Side-chain replacements in a minibinder against a Post-SET domain-containing protein

The target is a Post-SET domain-containing protein from an Actinomycetes bacterium, and the sequence used here may be a single domain of it. Its binding site combines a helical face with neighbouring strands and loops.

Target: MIERKTVGNQVVVDERSARLAANEAVFRAGNELIGKATRGLSDRTEFLCECGDPHCFRRVELSAEEYEAVRSHPARFLVVPGHEDLTAGEVVVEERGQWTVVEKRGGEREIVERSNPRAS

The starting binder has 78 residues, in two helices joined by a loop: MKKKLTKEEVEEKAEEYLEIYEKQMITIRDIFEKLLEKAIGKGKSKKKIELILDALDEFMEILAPKVKQWIEELKELQ

This is the structural model for those sequences.
């Protein structure tokens, strides 16, 4: 049955958190497209840092399979090491030297799960 | 009703948004140019080249709502 996940405004997210989540979702969707484009072409390619900083234009080199592992969880994101924002309610779940995987645990988690291209 | 900003502050926000957009476009272009160069250098089919270009086009469509939201935000700051 379709549940009422929200009664009134259950997710209390300030403007900054909402903007960060929206930015992260855009680059996540863009990285999905990069993954499609590179299939059968290259073992490794540049993916965008998915941190929420609108001024971040950093890139991370990894394989499509490695990026797929990040996408296997709806709230996990790929960032350049040191670009994690622990004060925004995310935690580090993997460190690979050249990239870090974070998981959203704060108010923006519902937003990024809702906008997930692979949402079920 | 709406937040108020001085004319100078609105201009500063507009300049910030334009800079972000410009750098995003440069970054995306560079990534896809490298993908295209690689596909061409490996002799990939016209169909593969079109797939890469379609992915770029789709990426641009993902960015369009950000620009629209950005414009609306500036309108509300007046």
């Amino acid at each position: 049955m379709i549940e009422r996940k929200t009664v009134g405004n259950q997710v209390v997210v300030d403007e900054r958190s909402a903007r960060l989540a929206a930015n992260e979702a855009v680059f996540r969707a863009g990285n999905e497209l990069i993954g499609k484009a590179t299939r059968g072409l290259s073992d490794r390619t540049e993916f965008l840092c998915e941190c929420g900083d609108p001024h971040c234009f950093r890139r991370v080199e990894l394989s499509a399979e490695e990026y797929e592992a990040v996408r296997s969880h709806p709230a996990r994101f790929l960032v350049v090491p040191g670009h994690e924002d622990l004060t925004a309610g995310e935690v580090v779940v993997e460190e690979r030297g050249q990239w870090t995987v974070v998981e959203k645990r704060g108010g923006e988690r519902e937003i990024v799960e809702r906008s997930n291209p692979r949402a079920s | 009703m709406k937040k108020k900003l001085t004319k100078e502050e609105v201009e500063e926000k507009a300049e910030e948004y334009l800079e972000i957009y410009e750098k995003q476009m440069i970054t995306i272009r560079d990534i896809f140019e490298k993908l295209l160069e690689k596909a061409i250098g490996k002799g990939k089919s016209k169909k593969k080249i079109e797939l890469i270009l379609d992915a770029l086009d789709e990426f641009m469509e993902i960015l369009a709502p950000k620009v629209k939201q950005w414009i609306e935000e500036l309108k509300e700051l007046q």

All structures and binding outcomes here are computational estimates, and none has been measured. Each variant is made from, and compared with, the best design so far, called the incumbent. Replacements are always in the binder.

In the first helix, K38 lies against target L41 and S42 and hydrogen-bonds to S42. What does K38I do?

Prediction: Computed binding is essentially unchanged, so the incumbent stays. Isoleucine keeps only the contact with target L41, suggesting that the hydrogen bond is dispensable.

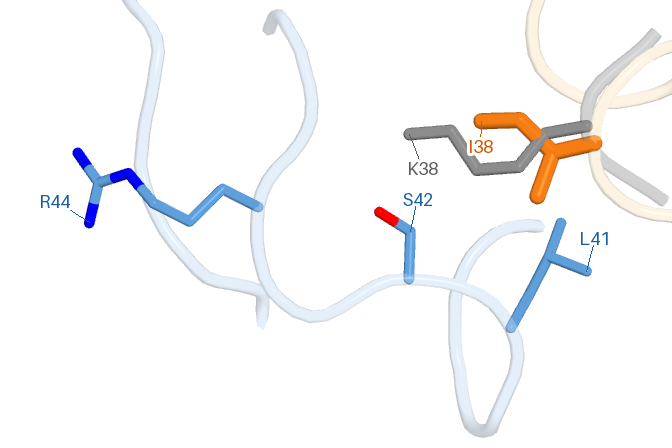
K38I beside target L41, S42 and R44, with the old side chain gray, the new one orange and target residues blue. The close-ups each come from a single predicted structure, whose polar contacts are dashed; the description keeps to bonds found in a majority of the models.

In the second helix, A55 grazes target L33 and A37, while L77 has no lasting contact. How does A55N with L77R fare?

Prediction: The pair is predicted to be neutral and is dropped. N55 rests on target L33 and R77 forms a salt bridge with target E15, but losses at target A29 and N23 may offset these gains.

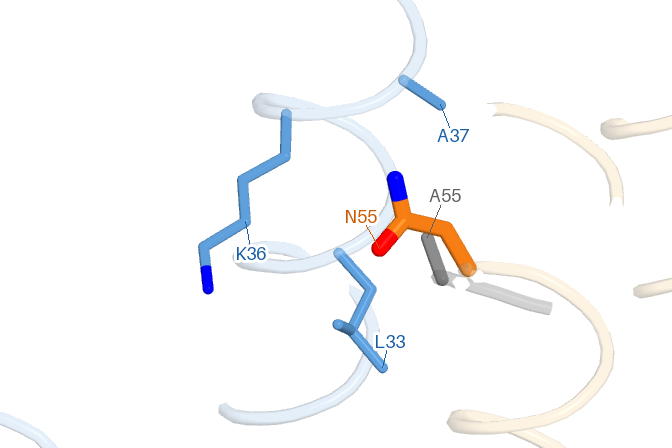
A55N with target L33, K36 and A37.

Binder L51, in the second helix, only brushes target K36 and A37. What if L51F accompanies K38I, which removes the lysine touching target L41 and S42?

Prediction: Predicted binding stays about the same, and neither is kept. F51 settles against target K36 and A37, and I38 touches target L41, yet the added packing brings no evident benefit.

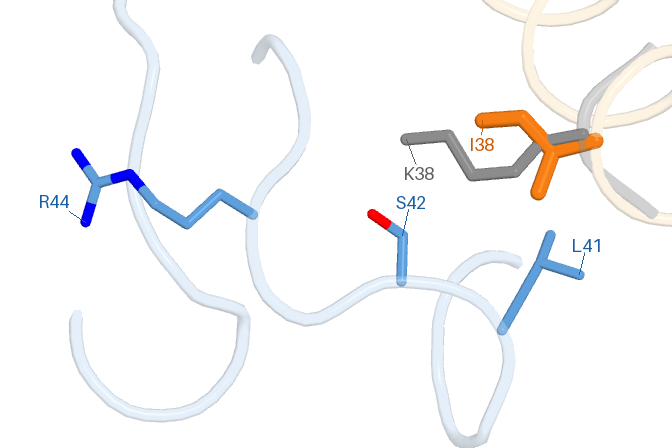
K38I near target L41, S42 and R44.

Late in the first helix, K42 hydrogen-bonds to the backbone of target L41, which K38 also touches. What follows from K38W with K42V?

Prediction: The variant is predicted to bind far worse. W38 touches target L41 and bonds to target D43, but V42 finds no partner, the binder shifts, and its K44 loses a bond to the target G40 backbone. A disrupted hold on this target loop is a plausible cause, though neither replacement is isolated.

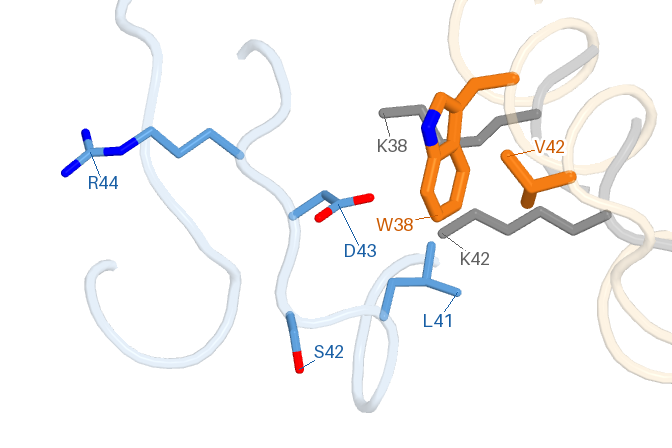
K38W and K42V with target L41, S42, D43 and R44.

First-helix I20 sits against target P54 and H55, and second-helix E73 forms a salt bridge with target R19. What is the effect of I20F with E73G?

Prediction: Computed binding goes down. F20 meets target N23, F27 and P54 but leaves H55, while glycine gives up the salt bridge and generally destabilizes helices. Either change could be responsible.

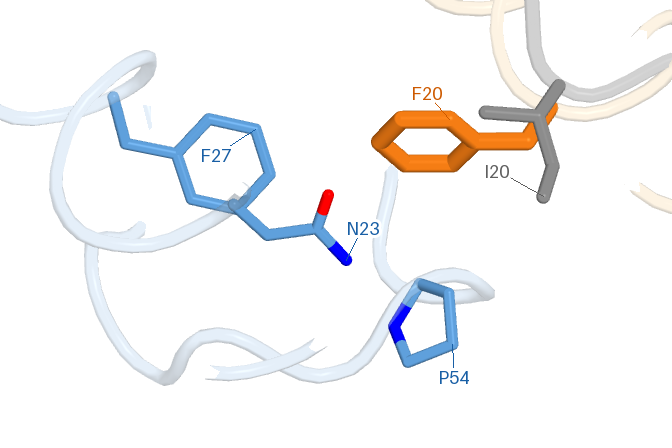
I20F with target N23, F27 and P54, the old binder overlaid on the new pose.

Like its neighbour K38, binder A39 rests on target L41. How does K38N with A39Q compare?

Prediction: It underperforms heavily in silico. Q39 still touches target L41 and N38 grazes target D43, but binder K42 and K44 lose their backbone hydrogen bonds. The longer side chain at 39 may hold the target loop away.

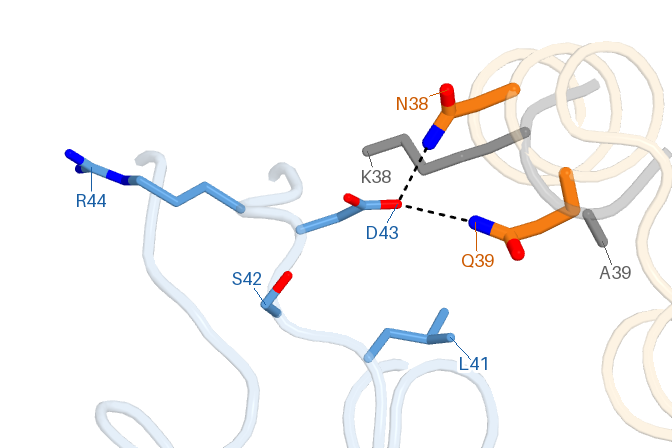
K38N and A39Q with target L41, S42, D43 and R44.

What about A39S alone, which adds a hydroxyl to the methyl group facing target L41?

Prediction: Predicted binding is reduced. Serine makes no lasting contact, and the binder shifts so that its K38 and K42 engage target D43. A polar group probably suits the leucine surface less well than a methyl.

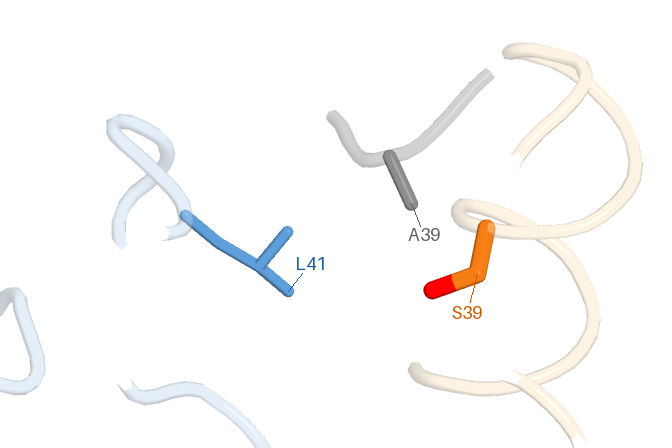
A39S beside target L41.

Second-helix E61 has no regular contact with the target. What does the charge reversal E61K do?

Prediction: It is predicted to be neutral and is not retained. Lysine finds no partner either, so charge here appears to matter little.

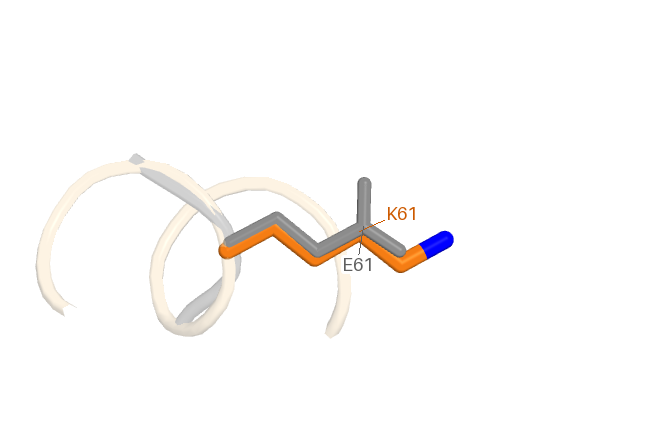
E61K, the old binder overlaid on the new pose, with no target residue near enough to draw.

Returning to the isoleucine against target P54 and H55, how does I20Y perform by itself?

Prediction: This variant is predicted to bind worse. Y20 touches target P54 and hydrogen-bonds to target N23, while binder K66 loses its own bond to N23. Like phenylalanine, tyrosine abandons target H55, suggesting that aromatic rings fit here less well than isoleucine.

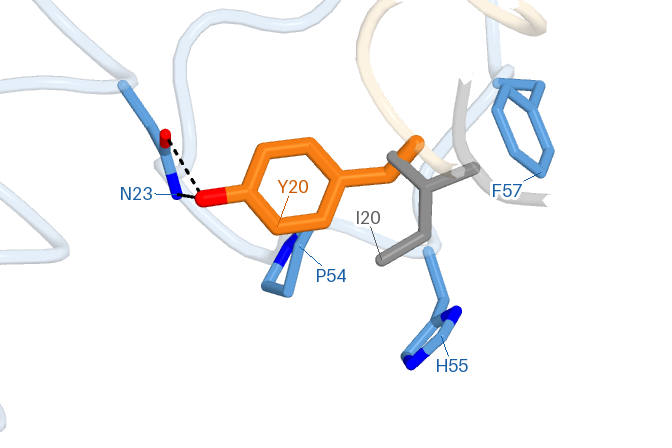
I20Y among target N23, P54, H55 and F57.

What happens when A39Y puts a ring in place of the alanine touching target L41?

Prediction: Computed binding drops. Tyrosine still touches L41, but the binder moves and its K38 parts from target L41 and S42. Taken with serine and glutamine, this suggests that the position prefers something both small and nonpolar.

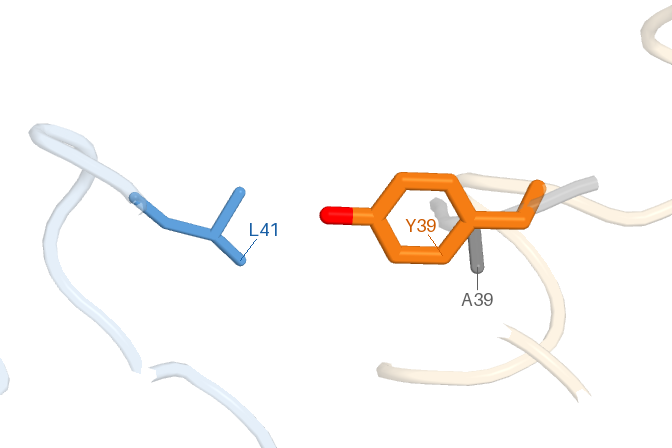
A39Y next to target L41.

Early in the second helix, K48 hydrogen-bonds to the backbone of target A37 and R39. What comes of K48S?

Prediction: The replacement is predicted to be deleterious. Serine has no lasting contact, probably because it cannot reach the carbonyls at the end of the target helix, which suit lysine's positive tip.

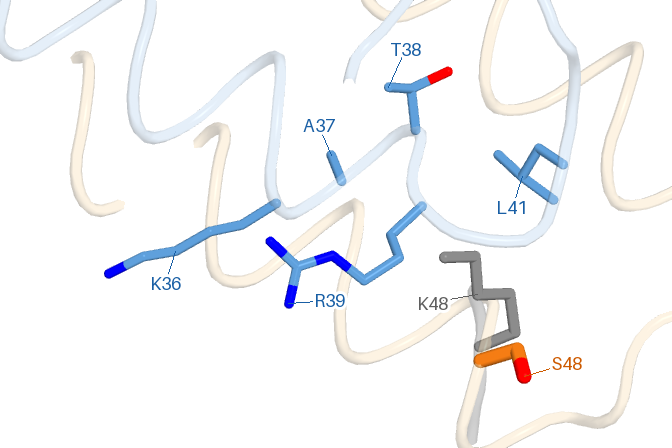
K48S with target K36, A37, T38, R39 and L41.

First-helix L35 lies against target T38 and L41. What if L35G is combined with K48A, at the lysine bonded to target A37 and R39?

Prediction: Predicted binding is sharply reduced. G35 scarcely reaches target L41, A48 has no partner, and the binder shifts. Lost packing, lost hydrogen bonds and a more flexible helix may all contribute.

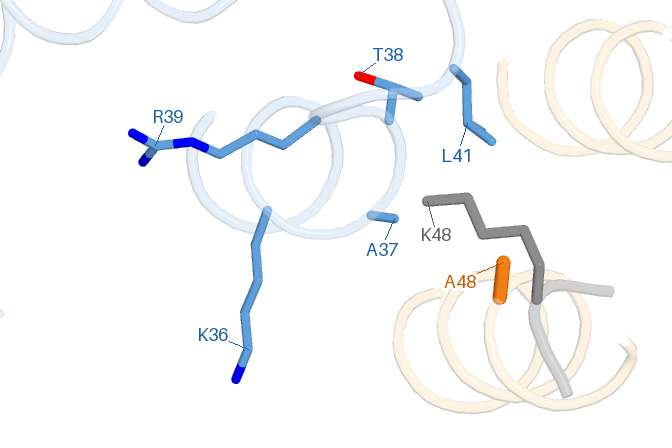
K48A with target K36, A37, T38, R39 and L41.

The starting design is still the incumbent. Its first-helix T27 touches target R59, and its L35 touches target T38 and L41. How does T27N with L35Y fare?

Prediction: It outperforms the start in silico and becomes the incumbent. N27 hydrogen-bonds to target R59 and the F57 backbone. Y35 keeps leucine's contacts, adds target T45 and bonds to the target E46 backbone. These gains plausibly outweigh a lost salt bridge between binder D30 and target R59, though the credit cannot be divided between the replacements.

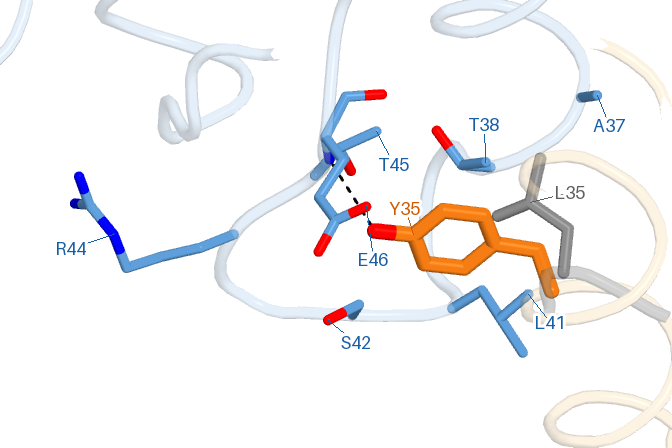
L35Y amid target residues including T38, L41, T45 and E46.

Second-helix V67 makes no sustained contact with the target. What does V67Y do?

Prediction: Computed binding goes up, and Y67 is carried forward. The larger side chain just reaches target P54 and may begin to fill a gap, although so light a touch hardly explains the gain.

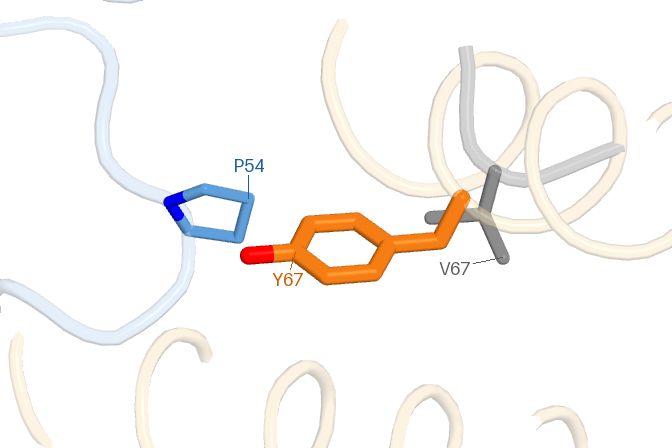
V67Y near target P54.

First-helix Y17 also lacks a regular target partner. What is the result of Y17R?

Prediction: Predicted binding is improved, making this variant the incumbent. R17 has no lasting contact either, but binder Y67 now rests on target P54 and bonds to its backbone, while binder I20 leaves that proline. The benefit may therefore be indirect.

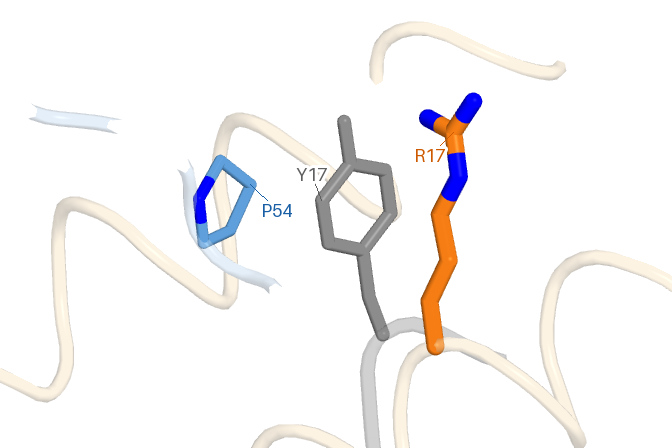
Y17R shown with target P54.

In the first helix, Q24 lies against target F27 and F57 and bonds to the target C56 backbone. How does Q24Y compare?

Prediction: It underperforms in silico. Y24 keeps the phenylalanine contacts but touches target P54 and bonds to that backbone instead. Elsewhere, packing against target A29, I34 and L48 is reduced, so the ring may unsettle the wider fit.

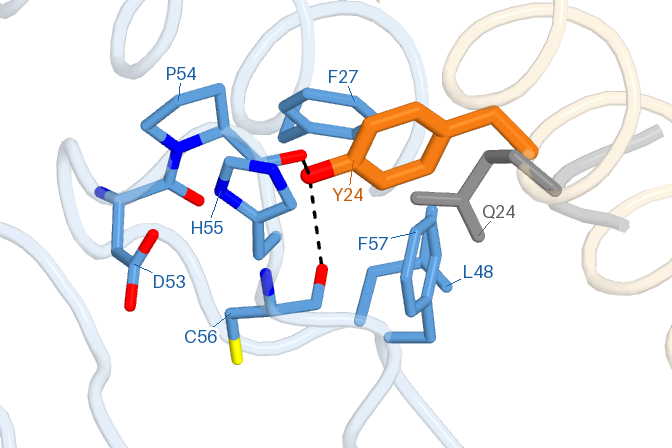
Q24Y amid target residues including F27, P54, C56 and F57.

Second-helix I52 rests on target A37. What follows from I52W?

Prediction: Computed binding falls steeply. Tryptophan touches target A37 and T38, but binder K48 loses its bond to A37 and binder L51 leaves target K36. The bulky ring probably crowds its neighbours out of useful positions.

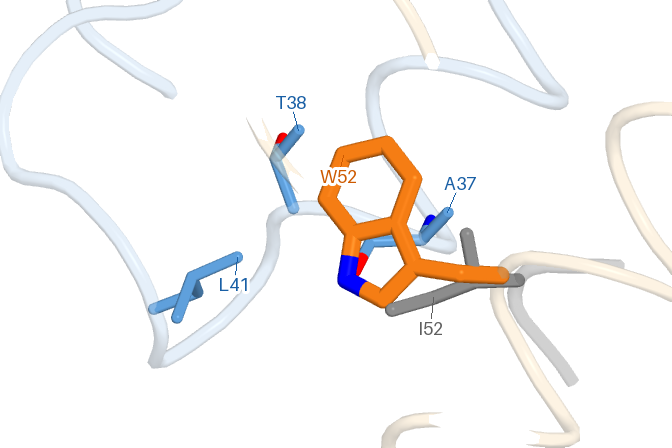
I52W with target A37, T38 and L41.

Binder Y67 lies on target P54 and hydrogen-bonds to its backbone. What does Y67K do?

Prediction: It is predicted to be strongly deleterious, and the incumbent stands. Lysine makes no lasting contact, and some packing against target A29, I34 and L48 disappears. A flexible, charged chain seems a poor substitute for a flat ring against proline.

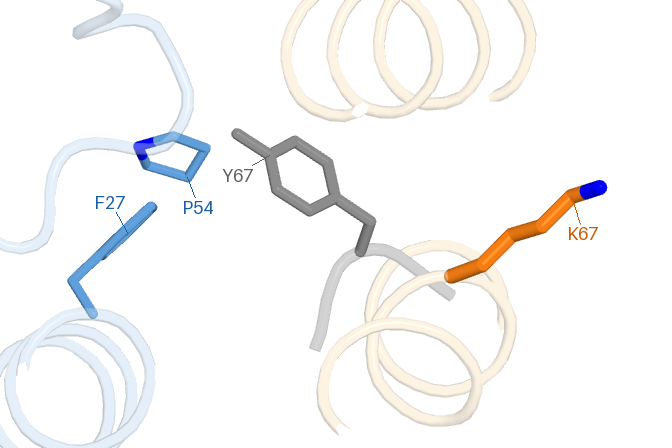
Y67K with target F27 and P54.

The best design carries Y17R, T27N, L35Y and V67Y, and is predicted to bind far better than the start, with a confidently modelled interface: MKKKLTKEEVEEKAEERLEIYEKQMINIRDIFEKYLEKAIGKGKSKKKIELILDALDEFMEILAPKYKQWIEELKELQ

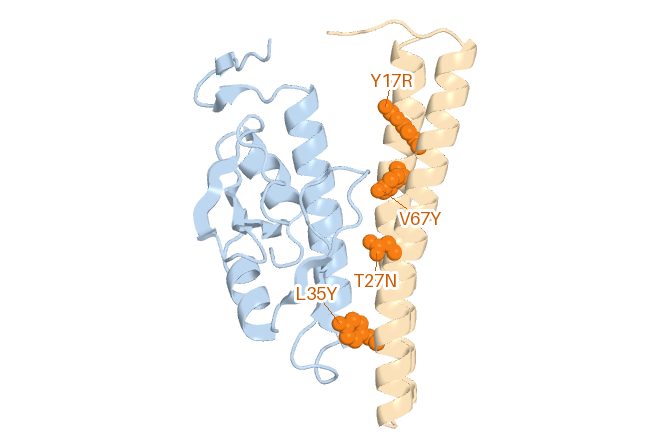
The final complex, with the target pale blue, the binder pale orange and side chains that differ from the start as orange spheres.

For this target, the predictions favor a nonpolar core bordered by hydrogen bonds to the target's backbone. In the model, binder I31, F32 and F59, none of them varied, together cover target I34 and L48. Around them, the favored residues are glutamine at 24 for target C56, asparagine at 27 together with tyrosine at 35 for target F57, R59 and E46, tyrosine at 67 for target P54, and lysine at 48 for target A37 and R39. Arginine at 17 is favored despite lacking a direct partner.

The predictions also favor keeping alanine at 39, isoleucine at 20 and 52 and, less certainly, lysine at 42. They argue against aromatic rings at 20, 24, 39 and 52, a short side chain at 48 and lysine at 67, and against gaining a local contact at the cost of neighbouring hydrogen bonds to the target's backbone.